# Minibinder design against phosphohistidine phosphatase SixA

The target was phosphohistidine phosphatase SixA from Desulfosarcina.

Target sequence: MFLVRHAKSSWKDPRLSDHQRPLNKRGKKAASEMARRLKRLGVKPDVIVSSDARRALDTAAAMAEGLGLSKEVVRPMPELYGAASKEILEIVLRFDDNWQQVMVVGHNPGFTELANRFYPHFIANVPTAGVVELRFDAPSWRHIRRDNLEFSRFDFPKNKESG

Starting binder: LRAEVEKLREEVRALQRETERADLDPDERMDILTALRNILKYLEDMFASGESPEEIRAAYEESRALLPELKRELRELVEERARKRAQ

Predicted starting complex, target first:
Amino acid sequence: MFLVRHAKSSWKDPRLSDHQRPLNKRGKKAASEMARRLKRLGVKPDVIVSSDARRALDTAAAMAEGLGLSKEVVRPMPELYGAASKEILEIVLRFDDNWQQVMVVGHNPGFTELANRFYPHFIANVPTAGVVELRFDAPSWRHIRRDNLEFSRFDFPKNKESG
Amino acid sequence: LRAEVEKLREEVRALQRETERADLDPDERMDILTALRNILKYLEDMFASGESPEEIRAAYEESRALLPELKRELRELVEERARKRAQ
Repeated sequence: MFLVRHAKSSWKDPRLSDHQRPLNKRGKKAASEMARRLKRLGVKPDVIVSSDARRALDTAAAMAEGLGLSKEVVRPMPELYGAASKEILEIVLRFDDNWQQVMVVGHNPGFTELANRFYPHFIANVPTAGVVELRFDAPSWRHIRRDNLEFSRFDFPKNKESG
Repeated sequence: LRAEVEKLREEVRALQRETERADLDPDERMDILTALRNILKYLEDMFASGESPEEIRAAYEESRALLPELKRELRELVEERARKRAQ
């Protein structure tokens, strides 16, 4: 499972609702860069489940493109918009058991809190375009637990990379 | 140990108030506020879960080390925004 916080959004147009705000230019670049890193690692999600907020869908689209996947792997899920960590977990436990790799795109603070439920070390914050990889030795999604986590990784755009 | 943790929690709350007042990009503000909220929860959970004094000390030391980094990040972001406005 890959938990992805949406990339940096634009505040340029004050007429847009929060739900409608798109990625800014930096956010698009960061999402594309993170997708390239994941592609180099051989990451190939069966599905990308995303909040239906514009900034989340934009991030999911950048992930699909950079991973060489069809845009049809992106599944909007309104329930992820502003979801608390418990609600996100309930969604994850109900994933199709035919899905081996799922990428989930959404929002803080819920995504950072969910990551801390499984990740073996404290994460203070998952930054925009941050990616938490959690791999479980479990027979189904409803059986994922901290005690069957077999691999984890946390990566994000470096805040000091080339300024 | 508990007194040290309470002092740290007060410092975190003070930085929360400073971050809320700061002239920042809203996503940058959310980043710092999320980190501070999670530090408070992390410390609270260590006491609530009945962890050993050694584990609580480790969580305290880890959290104590993060605070100067978040303060520096806040200052750098505020300065960068001020620099852009001056252009």

All structures here were predicted, and every binding outcome was computed from them rather than measured.

## The start of binder helix 2

D27->H seemed to diminish predicted affinity sharply. The binder's D27 had hydrogen-bonded to the backbone and side chain of target S9, whereas the histidine mutant could not be placed on the target with confidence. A bulkier ring without the negative charge probably could not reproduce those bonds. The starting binder remained the working design.

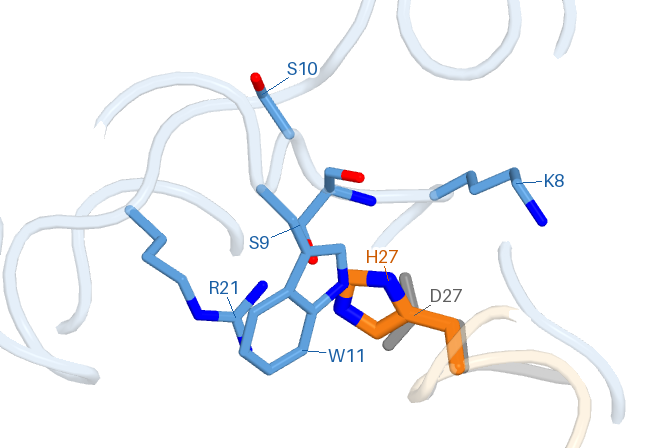
D27->H laid onto the earlier pose near target K8, S9 and W11, with the old side chain gray, the new one orange and target residues blue. Here and below, any dashes link polar atoms that lie close in one sampled model; some don't hold up in repeat predictions, and the text doesn't count them.

## Around target F122 and A124

L66->Y was a probable wash for predicted binding. In binder helix 3, leucine had packed against target F122. Tyrosine packed against both F122 and A124 and hydrogen-bonded to their backbone. The added contacts brought no clear benefit, and L66 stayed.

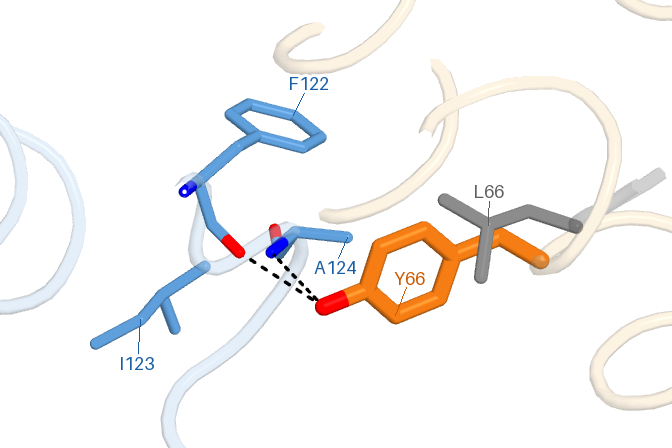
L66->Y beside target F122, I123 and A124.

When the binder took on N38->Q, the result was a large predicted improvement in binding. In helix 2, asparagine had rested against target F122 and A124 and hydrogen-bonded to the A124 backbone. Glutamine traded that bond for one to target N116, kept the packing and extended it to T112 and E113. Its extra methylene probably let the amide reach across this patch.

Elsewhere, the binder's D27 backbone gained a hydrogen bond to target R5, its D31 gained one to target N125, and its K41 settled against target E113. This mutant became the working design.

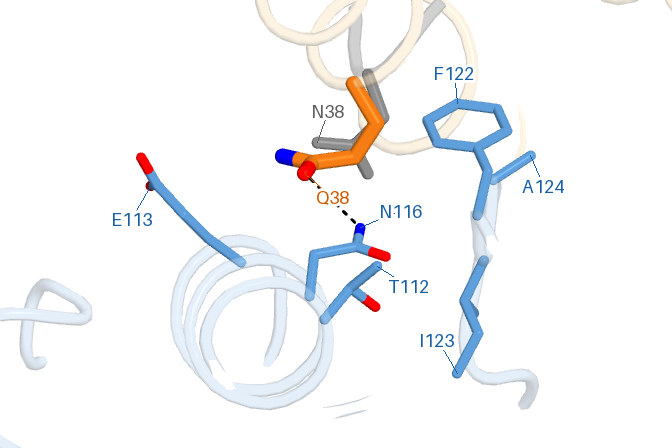
N38->Q among target T112, E113, N116, F122 and A124.

Y42->R counted as a predicted upgrade to binding. One turn further along binder helix 2, tyrosine and arginine both packed against target F122, so the contacts alone did not explain the gain. Arginine can lay its positive guanidinium group against an aromatic ring, which may have helped. R42 joined Q38 in the working design.

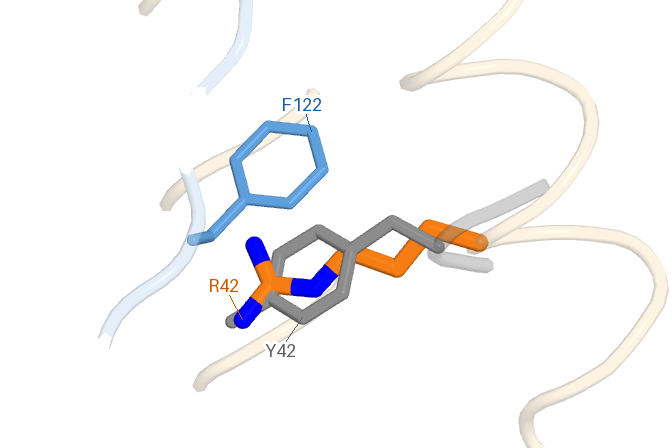
Y42->R next to target F122.

Per the model, P68->E probably left recognition of the target intact. Neither residue made steady contact with the target from this spot in binder helix 3. Binder R37 picked up packing and Q38 a hydrogen bond, both with target E113, while binder I39 lost touch with target F122. These shifts made little net difference, and P68 was retained.

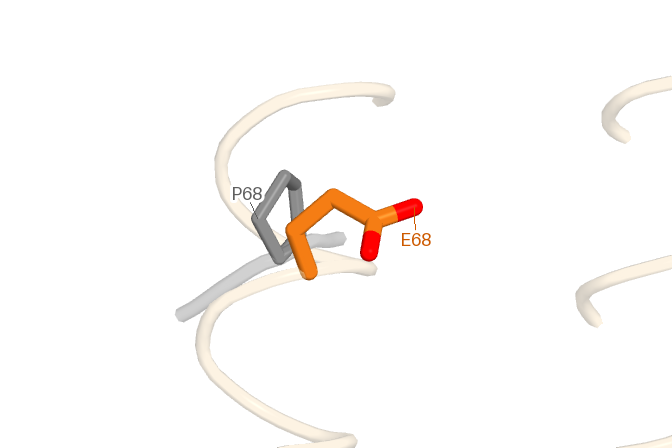
P68->E, with no target residue close enough to be drawn.

Following A35->S, the binder was predicted to bind about as strongly as before. Both small side chains sat against target A124 from helix 2, and the serine hydroxyl found no hydrogen-bond partner on the target. The working design kept alanine.

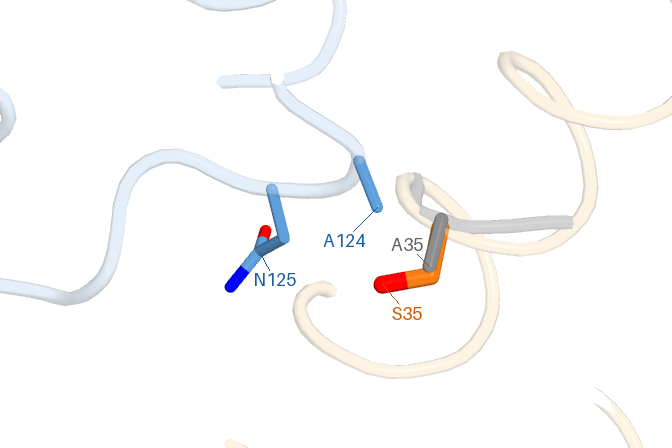
A35->S beside target A124 and N125.

R42->F seemed to diminish modelled affinity. Phenylalanine packed against target F122, just as arginine had. With both tyrosine and phenylalanine faring worse than arginine, this binder position appeared to prefer a flexible, positive side chain to an aromatic ring. R42 stayed.

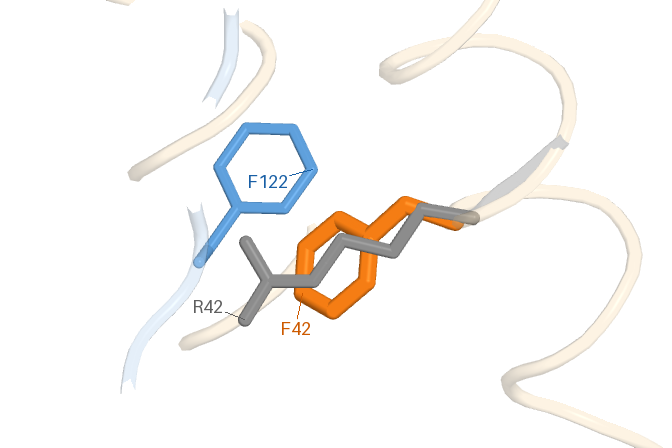
R42->F next to target F122.

## The target loop from K8 to W11

D25->E brought a probable impairment in predicted binding. From the loop just before binder helix 2, aspartate had formed a salt bridge with target K8 and a hydrogen bond with W11. Glutamate only grazed K8, and the backbone bond from binder D27 to target R5 also disappeared. The charge was unchanged, so the longer side chain had probably put the carboxylate out of position. D25 was kept.

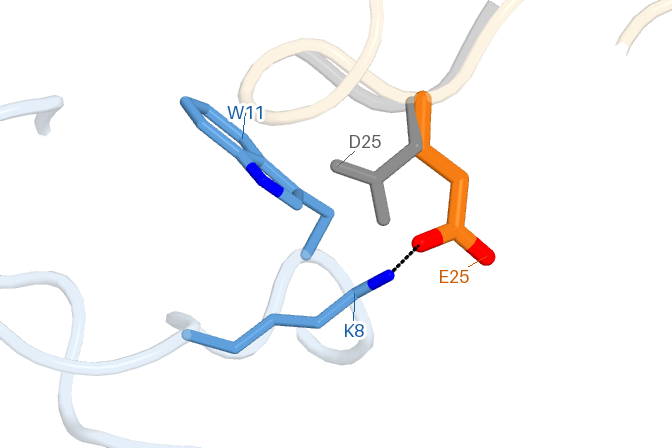
D25->E near target K8 and W11.

With D27->Y in the binder, the result was a large predicted loss of binding. In the working design, D27 lay against target K8 and T128, hydrogen-bonded to S9, and bonded to R5 through its own backbone. The tyrosine mutant had no reliable docked position. Like histidine, it put a ring where a compact carboxylate had fitted, and it was discarded.

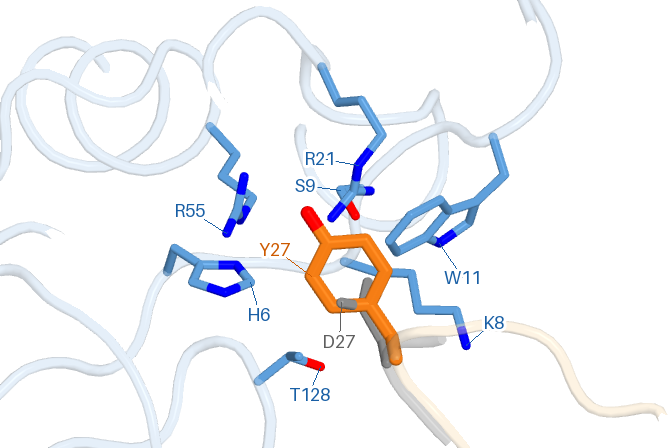
D27->Y laid onto the earlier pose near target K8, S9, W11 and T128.

D27->T amounted to a steep downgrade to predicted binding. This mutant also lacked a credible pose, leaving no trustworthy contacts to compare with those aspartate made around target S9. Threonine is small and polar, so bulk alone could not account for the results at this position. All three replacements removed the carboxylate, which probably suited both the hydrogen-bond donors of S9 and the positive charge of nearby target R5 and K8. D27 remained.

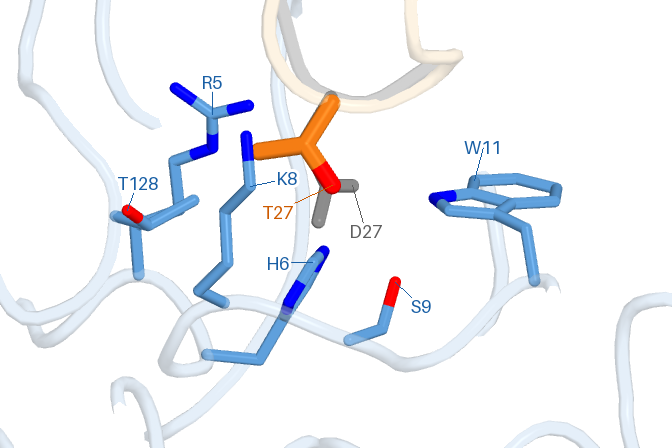
D27->T laid onto the earlier pose near target R5, K8, S9 and T128.

## The patch around target E113 and N116

Per the model, Q38->H probably impaired recognition of the target severely. Histidine still packed against target T112, F122 and A124, but it lost E113 and hydrogen-bonded to the A124 backbone instead of N116.

Further away, binder D25 lost its salt bridge to target K8, and binder D27 lost its bonds to target R5 and the S9 backbone. A new salt bridge from binder E80 to target R26 did not compensate. The rigid ring may have shifted how the whole helix sat. Q38 stayed.

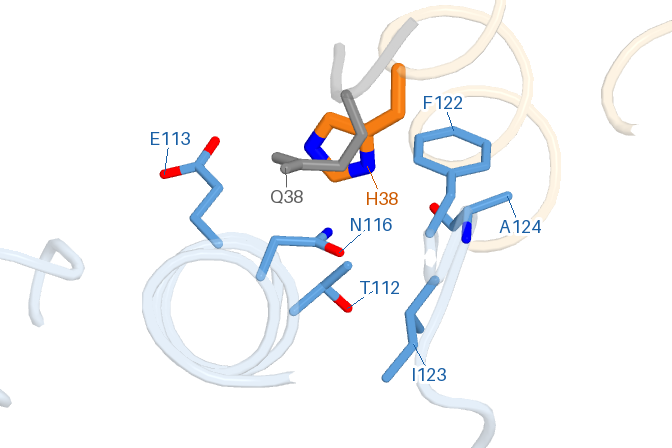
Q38->H among target T112, E113, N116, F122 and A124.

Following Q38->N, the binder was expected to bind more weakly. The original asparagine returned to packing against target F122 and A124 and bonding to the A124 backbone, giving up T112, E113 and N116. Both side chains end in an amide, so this reversal supported the idea that reach mattered. The working design kept glutamine.

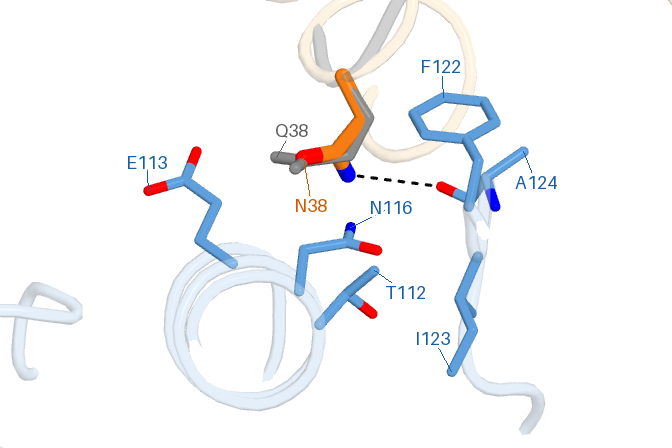
Q38->N beside target T112, E113, N116, F122 and A124.

Q38->K seemed to diminish computed affinity drastically. Glutamine's packing and its bond to target N116 gave way to a complex that could not be modelled confidently. Lysine had ample length, and target E113 offered an opposite charge nearby, but the site apparently preferred a neutral amide that could both donate and accept hydrogen bonds. Q38 was retained.

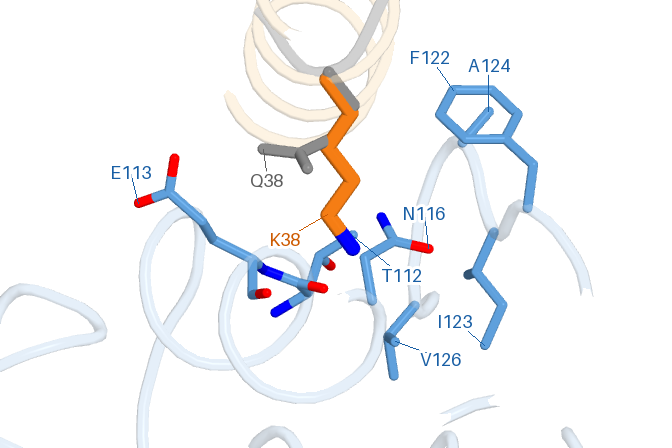
Q38->K laid onto the earlier pose near target T112, E113, N116 and F122.

K41->T came out as a probable wash in the prediction. Lysine in binder helix 2 had leaned against target E113 without a salt bridge, while the shorter threonine made no lasting contact. Binder I39 also slipped off target F122. Both contacts appeared dispensable, and the working design was unchanged.

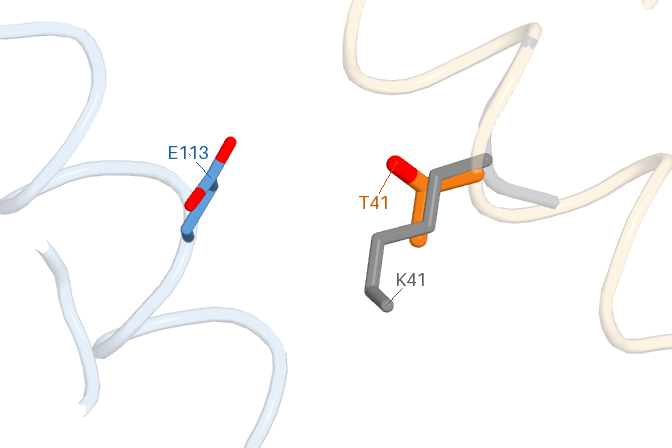
K41->T near target E113.

## Between target R5 and N125

Giving the binder D31->E resulted in a large predicted loss of binding. From helix 2, aspartate had formed a salt bridge with target R5 while packing against and hydrogen-bonding to target N125. With glutamate, no dependable binding pose emerged. As at binder position 25, keeping the charge was not enough, probably because the extra methylene displaced the carboxylate. D31 stayed.

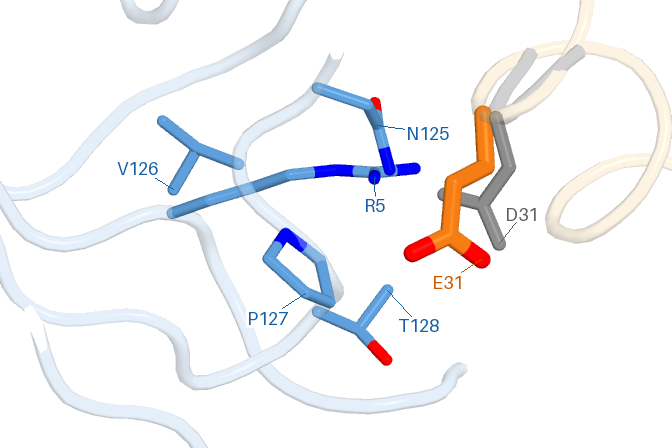
D31->E laid onto the earlier pose near target R5, N125 and T128.

## The interface as a whole

The best design carried N38->Q and Y42->R. It was predicted to bind far better than the starting binder, with a confidently modelled interface.

Final binder: LRAEVEKLREEVRALQRETERADLDPDERMDILTALRQILKRLEDMFASGESPEEIRAAYEESRALLPELKRELRELVEERARKRAQ

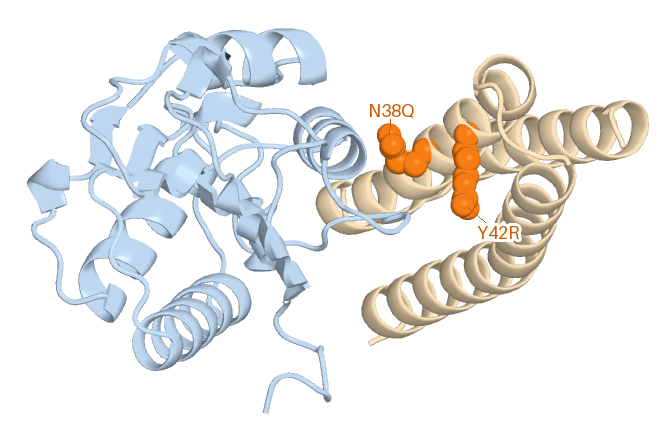
The final complex, with the target pale blue, the binder pale orange and the side chains that differ from the start as orange spheres.

The predictions favored a binder that presented helix 2 and its preceding loop to two areas of the target. At the basic, polar area, they favored short acidic side chains on the binder: D25 against target K8 and W11, D27 against target S9, and D31 between target R5 and N125. Binder E28 added a salt bridge to target K8 but was never varied.

At the area around target F122, they favored glutamine at binder position 38, reaching target N116, and arginine at 42, resting on F122. Binder positions 35, 41, 66 and 68 each tolerated the replacement tried without a clear gain.

The changes to avoid, by these predictions, were lengthening binder D25 or D31, removing the carboxylate at 27, placing asparagine, histidine or lysine at 38, and putting tyrosine or phenylalanine at 42.